The target is a DUF2794 domain-containing protein from Alphaproteobacteria.

Target sequence: MDERIGAEPRSQDSSNRVVPFPTAPVVPQVAFDRSELRTLFNLYGRMVSAGEWRDYALDFRRDKAVFSIYRRSSETALFRVEKDPKLARRQGAYSVISAAGIVLKRGHDLARVLAVLEKPLRVV

Starting minibinder sequence: PALNLGGVQLREIEVNGIRYRLRIVSERTPAGVVAIADITSDEEPGPPKRLRFSLGADVASDLWPELLYDLLIEAIEVFIEAFQ

Folding the sequences together gives this model.
């Protein structure tokens, strides 16, 4: 009994984090790659340890990838980090956006954009 | 493997010599596919760490359950590595 395409794009065969062969979908999706995920989760780990953040979510869409950060399970993210490739040639693909929808920082370098979240944050 | 949409999936993985148990709950919604993974290890007492992952409806129709599972597992492994 074979899968739909004969060769499974499963990670169990090679321990790979990325599935290099089977790109069955013809429509590209935007995702954070392994290096970007590492950068995001390293920051997340520091902020959770500091007691600032409690939860997160990843959402991969056709037009962007989104990493949302929560203080409570209130369903409103404190911040979200977006990767939008359409902005890569302009102000940069990465954005940090507040709960109010205000762009706090945008740029080409994810780590530099994320630095805005490591400053002491105030309710203003 | 593939996500068991509408069900619970139990898995064990190893990251840098440490064994983790994953309890994955996933479902199809009008907005897409949502998966929540609770991550525990006997070597790391405390409440489970949780990863919430979703694909929008504009992407989920183009992906197989196997590919979604692979993306989720990769995110979980990187998440675990960040906390080690």
């Amino acid at each position: 009994m074979d899968e739909r395409i004969g060769a499974e794009p499963r990670s169990q065969d090679s321990s790979n984090r990325v599935v290099p062969f089977p790109t069955a979908p013809v429509v590209p999706q935007v995702a954070f790659d392994r290096s970007e995920l590492r950068t995001l989760f390293n920051l997340y780990g520091r902020m959770v340890s500091a007691g600032e953040w409690r939860d997160y979510a990843l959402d991969f869409r056709r037009d962007k990838a989104v990493f949302s950060i929560y203080r409570r399970s209130s369903e409103t993210a404190l911040f979200r980090v977006e990767k939008d490739p359409k902005l890569a040639r302009r102000q940069g693909a990465y954005s940090v956006i507040s709960a109010a929808g205000i762009v706090l920082k945008r740029g080409h370098d994810l780590a530099r954009v994320l630095a805005v979240l490591e400053k002491p944050l105030r309710v203003v | 493997p593939a996500l068991n949409l509408g069900g619970v999936q139990l898995r064990e993985i190893e990251v840098n010599g440490i064994r983790y148990r994953l309890r994955i709950v996933s479902e199809r919604t009008p907005a897409g596919v949502v998966a929540i993974a609770d991550i525990t290890s006997d070597e790391e007492p405390g409440p489970p760490k949780r990863l919430r992952f979703s694909l929008g409806a504009d992407v989920a129709s183009d992906l197989w359950p196997e590919l979604l599972y692979d993306l989720l597992i990769e995110a979980i492994e990187v998440f675990i590595e960040a906390f080690q």

Every structure and binding outcome here comes from a prediction of the interface, not from a measurement.

Modelling V78E suggests poorer binding than that of the starting design. On the binder's helix, V78 rests against target R34, L37, R38 and F41. The mutant cannot be placed reliably, but a charged side chain plausibly suits L37 and F41 poorly, despite the neighbouring arginines.

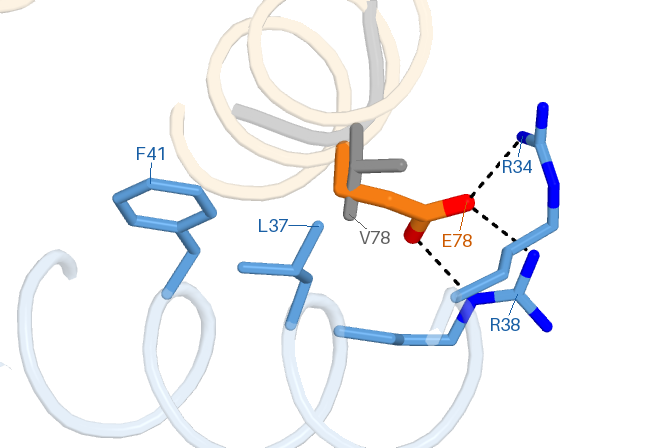
V78E beside target R34, L37, R38 and F41, with the old side chain gray, the new one orange and target residues blue. Dashes in these pictures mark polar contacts in a single prediction; the text counts only contacts that most of the models share.

When R50V/D62Y is introduced into the starting design, predicted binding is greatly weakened. Beforehand, binder strand residue R50 only grazes target Y56, and binder helix residue D62 has no consistent partner. These sparse contacts do not explain the loss, and the mutant's placement is uncertain.

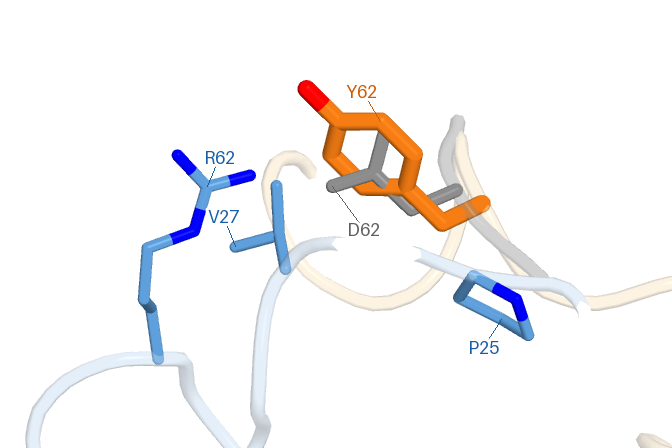
D62Y, laid onto the earlier design's pose, near target P25, V27 and R62.

The L51K/E81D form is predicted to grip the target far less tightly. Originally, binder strand residue L51 lies against target Y56, while E81 on the binder's helix forms a salt bridge with target R34. No dependable pose emerges; the cause could be the loss of a nonpolar contact, the shorter reach of aspartate, or both.

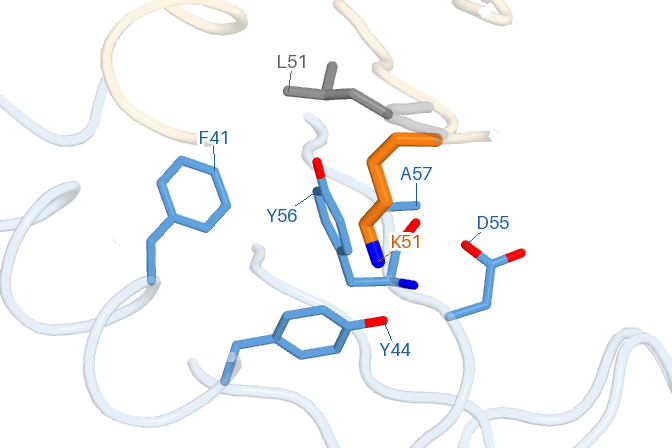
L51K, laid onto the earlier design's pose, with target F41, Y44, D55, Y56 and A57.

For L67P/F79E, the computed verdict is an impaired binder, so the starting design remains the running best. Both edits lie in the binder's helix. E79 keeps phenylalanine's contacts with target F41 and Y56 and adds a hydrogen bond to Y56, while position 67 has no regular partner before or after. The pose shifts, and binder D58 stops resting against target R62. Proline may distort the helix, or glutamate may suit the aromatic patch poorly.

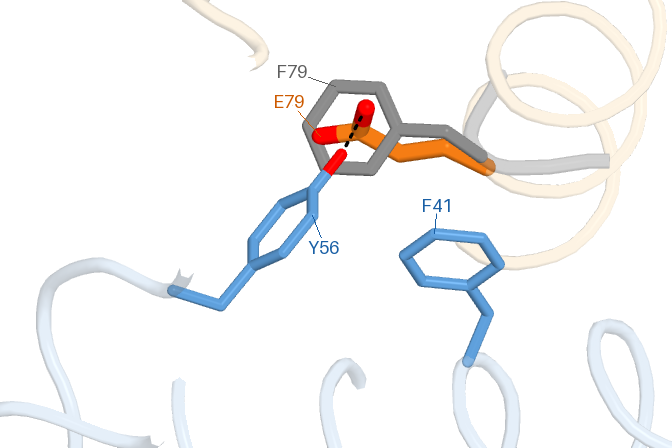
F79E, with the old binder laid onto the new pose, beside target F41 and Y56.

With A82V, the binder is expected to bind far more tightly, and this mutant becomes the running best. Alanine at this helix position touches only target F41, whereas valine also reaches R38 and N42, probably filling spare room along the target's helix. The pose shifts, bringing binder L67 against target P28 and binder F83 against target F41.

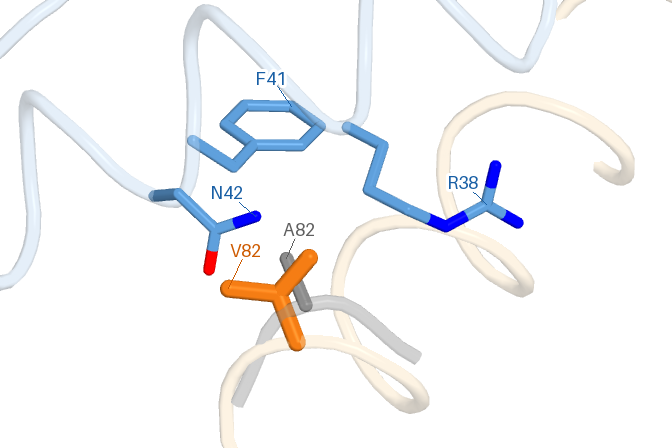
A82V with target R38, F41 and N42.

Modelling L51V/L71D suggests better binding, and both edits are carried forward. On the binder's helix, L71 leans on target Q29; aspartate instead hydrogen-bonds to Q29 and touches target F60. Strand position 51, which grazed target F41 and Y56, now grazes only Y56. Binder D58 gains a hydrogen bond to the backbone of target R62, while binder L55 loosens from target F60. A polar partner may suit Q29, although neither edit is tested alone.

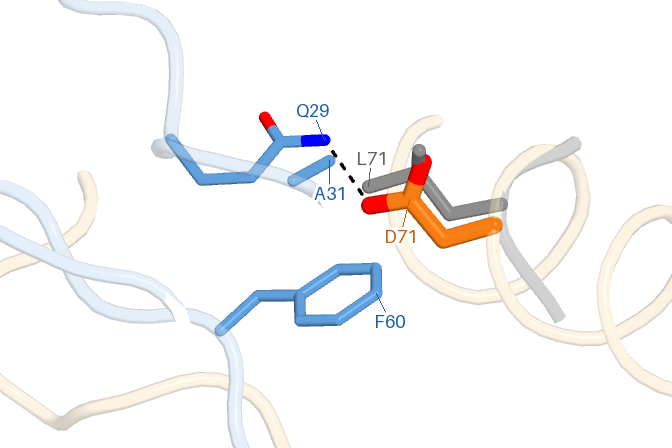
L71D, with the old binder laid onto the new pose, near target Q29, A31 and F60.

When S54N is introduced into the running best, predicted binding is greatly weakened. Binder strand residue S54 pairs its backbone with target L58 and F60, and makes further hydrogen bonds to the L58 backbone and to D59. Asparagine keeps only the pairing with L58 and merely touches D59. The pose shifts, breaking hydrogen bonds from binder G56 to target F60 and from binder D58 to target R62. Serine's small hydroxyl probably fits where a longer amide disrupts the paired strands.

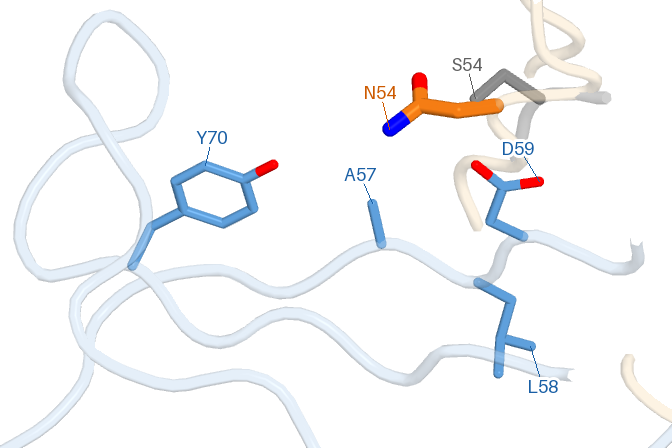
S54N, with the old binder laid onto the new pose, beside target A57, L58, D59 and Y70.

The F53L/I76V form is predicted to grip the target more tightly and becomes the running best. On the binder's strand, leucine meets target L58 and F60 just as phenylalanine does, and helix position 76 has no lasting target contact in either form. The contacts leave the gain unexplained, and it cannot be assigned to either edit.

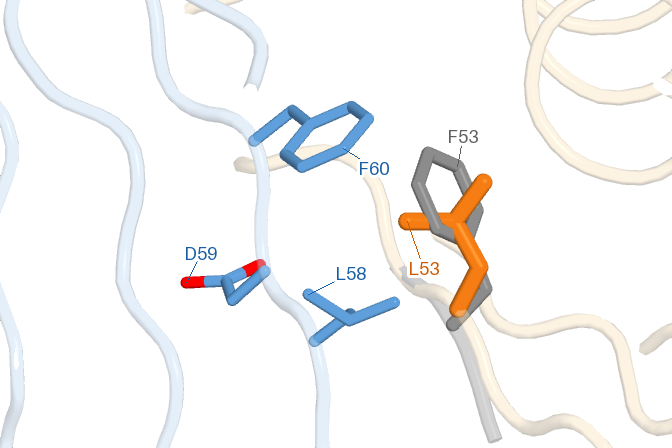
F53L with target L58, D59 and F60.

For R50Q/L55M, the computed verdict is an impaired binder. On the binder's strand, M55 settles against target F60, which leucine only brushes, but position 50 loses its backbone hydrogen bond to target Y56. The hydrogen bonding between binder D58 and target R62 also rearranges. The added nonpolar contact may not make up for these changes.

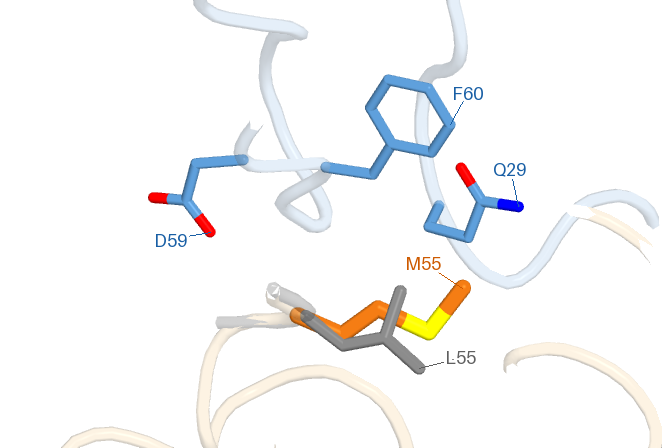
L55M with target Q29, D59 and F60.

With A60P/D71S, the binder is expected to bind about as tightly, and neither edit is kept. Proline in the binder's loop gains a contact with target P28 that alanine lacks. Serine preserves aspartate's hydrogen bond to target Q29 and its contact with F60, which suggests that position 71 does not need a charge.

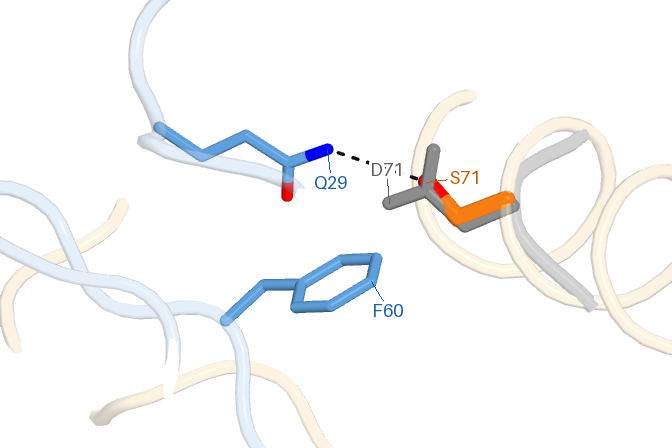
D71S with target Q29 and F60.

Modelling V59I/S61A suggests essentially unchanged binding, so the running best stands. In the binder's loop, isoleucine retains valine's contact with target R61 and extends to Q29, while helix position 61 has no consistent partner either way. Slightly more bulk at position 59 seems to be tolerated.

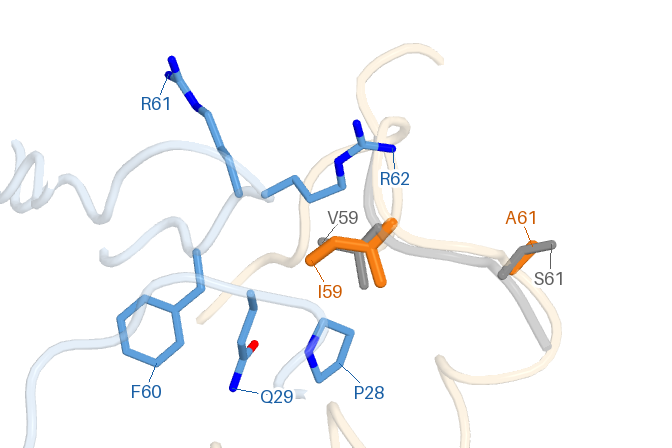
V59I/S61A with target P28, Q29, F60, R61 and R62.

When L53Y is introduced into the running best, predicted binding is greatly weakened. Tyrosine on the binder's strand still lies against target L58 and F60, but binder L63 and L67 lose their respective contacts with target P28 and Q29. Since phenylalanine occupies this position in earlier designs, the difficulty may be the hydroxyl in a nonpolar site as much as the ring's bulk.

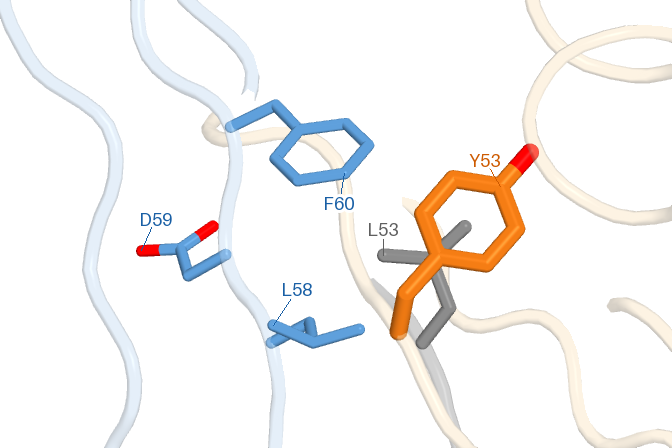
L53Y with target L58, D59 and F60.

The D58T/V59W form is predicted to grip the target far less tightly. In the binder's loop, D58 rests on target R62 and hydrogen-bonds to its backbone; threonine does neither. Tryptophan trades valine's contact with target R61 for V27 and Q29. The binder's helix also loses contacts with target P28 and Q29, including the hydrogen bond from D71. Together, the edits appear to unseat the loop.

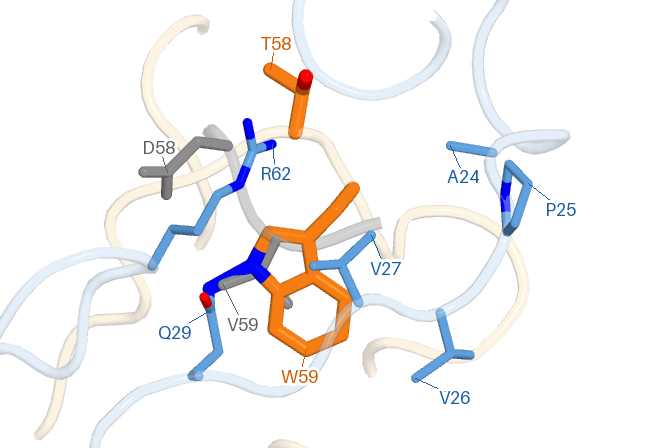
D58T/V59W, with the old binder laid onto the new pose, near target A24, P25, V26, V27, Q29 and R62.

For V78T, the computed verdict is an equivalent binder, and valine stays. Threonine has the same branched shape and keeps this helix position's contacts with target R34, L37 and R38. The site apparently accepts a small neutral polar group more readily than the longer, charged glutamate.

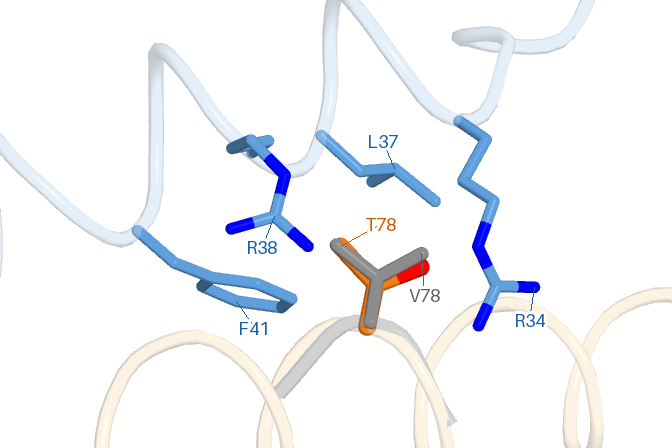
V78T with target R34, L37, R38 and F41.

With F79V, the binder is expected to bind about as tightly, and the edit is not retained. Both side chains reach target F41 from the binder's helix, so a smaller nonpolar group seems sufficient in place of the ring.

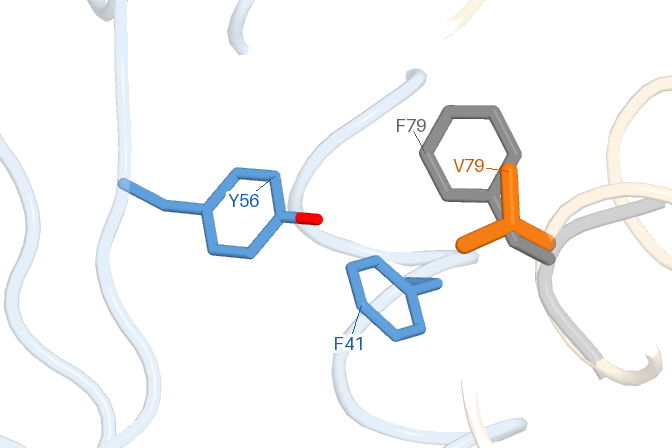
F79V with target F41 and Y56.

Modelling D58E/L63I suggests poorer binding. Glutamate in the binder's loop forms a salt bridge with target R62 but gives up aspartate's hydrogen bond to that residue's backbone. Binder helix position 63 loses target P28, and binder V59 loses target R61. The new charge pair may be worth less than the close fit it replaces.

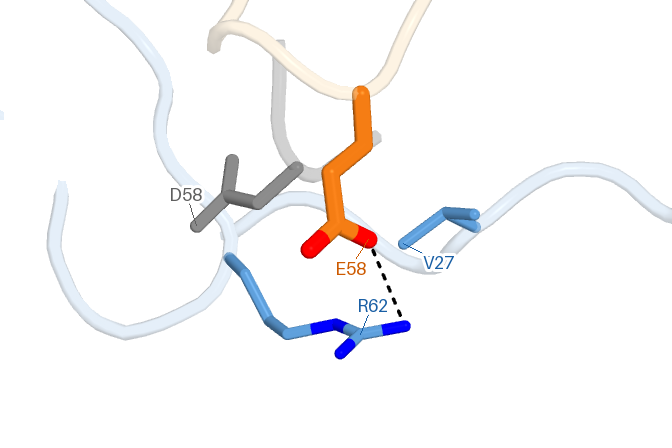
D58E, with the old binder laid onto the new pose, near target V27 and R62.

When D58A/L67N is introduced into the running best, predicted binding is greatly weakened. Alanine removes a like charge near target D63, but also this loop position's hold on target R62. On the binder's helix, L67 sits against target P28 and Q29, whereas asparagine only skims P25, V27 and Q29. Binder S54 also loses hydrogen bonds to target L58 and D59, so the damage probably extends into the strand.

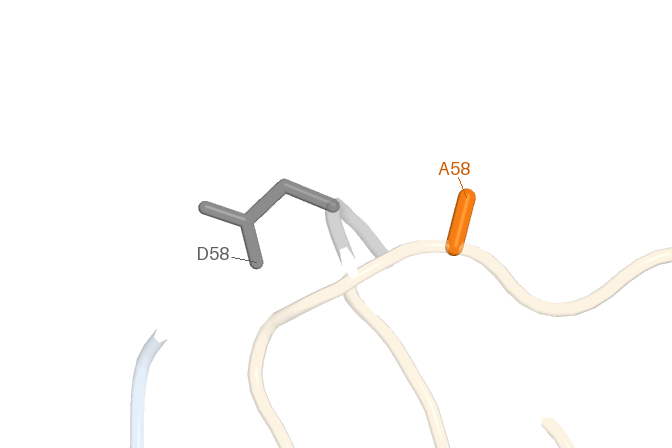
D58A, with the old binder laid onto the new pose and no target residue close enough to be drawn.

The E74A form is predicted to grip the target about as tightly, leaving the running best unchanged. Binder helix residue E74 lies against target R34, which alanine hardly reaches, and the salt bridge from binder E81 to R34 also disappears. These contacts seem dispensable, perhaps because binder E77 also pairs with that arginine.

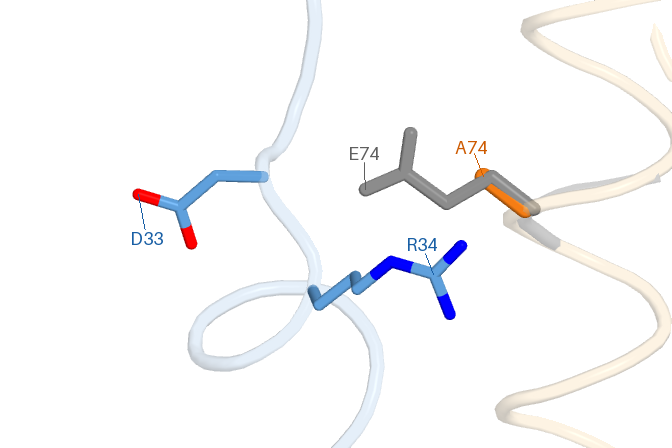
E74A with target D33 and R34.

For D58H/V78L, the computed verdict is a greatly impaired binder. Histidine in the binder's loop still touches target R62, but now also meets P28 and hydrogen-bonds to that backbone instead. Leucine on the helix keeps target R34 and L37 while exchanging R38 for F41. Despite some new contacts elsewhere, binder V59 and L63 lose target R61 and P28, respectively. Either larger side chain could be disturbing the fit.

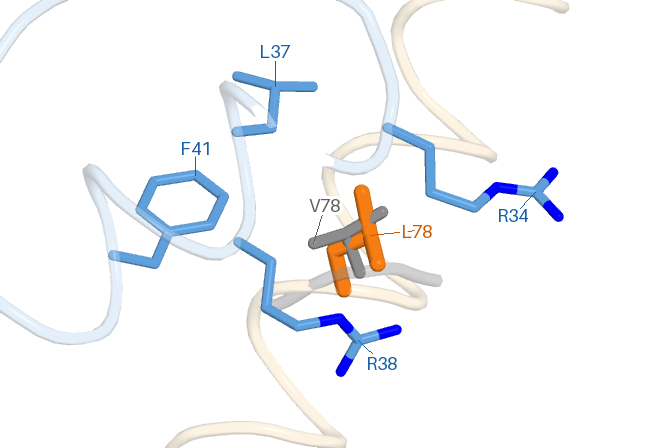
V78L with target R34, L37, R38 and F41.

The best design overall carries L51V/F53L/L71D/I76V/A82V. Its interface is modelled with confidence, and it is predicted to bind far better than the starting design.

Final sequence: PALNLGGVQLREIEVNGIRYRLRIVSERTPAGVVAIADITSDEEPGPPKRVRLSLGADVASDLWPELLYDDLIEAVEVFIEVFQ

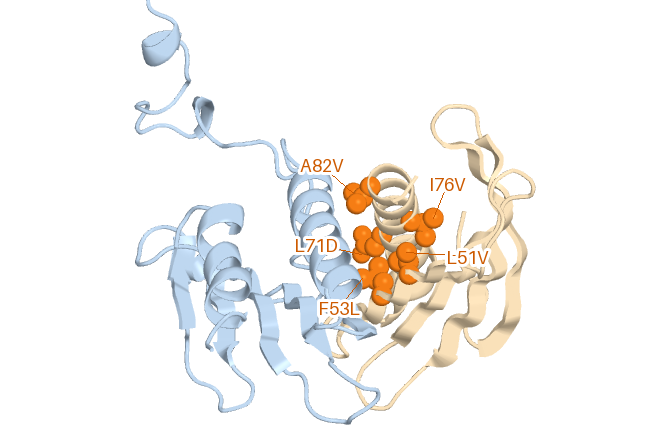
The whole final complex, with the target pale blue, the binder pale orange and the side chains that differ from the start as orange spheres.

The predictions favour a binder that pairs a strand with target L58 and F60 and lays a helix along the target surface from R34 to G45. On the binder's strand, they favour serine at 54, backbone pairing through G56, and a nonpolar residue such as leucine at 53. In the loop, they favour aspartate at 58 against target R62, with valine or isoleucine at 59. Every mutant that replaces D58 fares worse, although each carries a second edit.

On the binder's helix, the clearest preference is for valine over alanine at 82, against target R38, F41 and N42. Position 78 suits a compact valine or threonine, and 79 accepts phenylalanine or valine. The favoured designs also place leucines at 63 and 67 near target P28, a small hydrogen-bonding residue at 71 beside target Q29, and some acidic side chains near target R34. Single edits argue against asparagine at 54, tyrosine at 53 and glutamate at 78. Paired edits warn, less certainly, against lysine at 51, tryptophan at 59, proline or asparagine at 67 and glutamate at 79.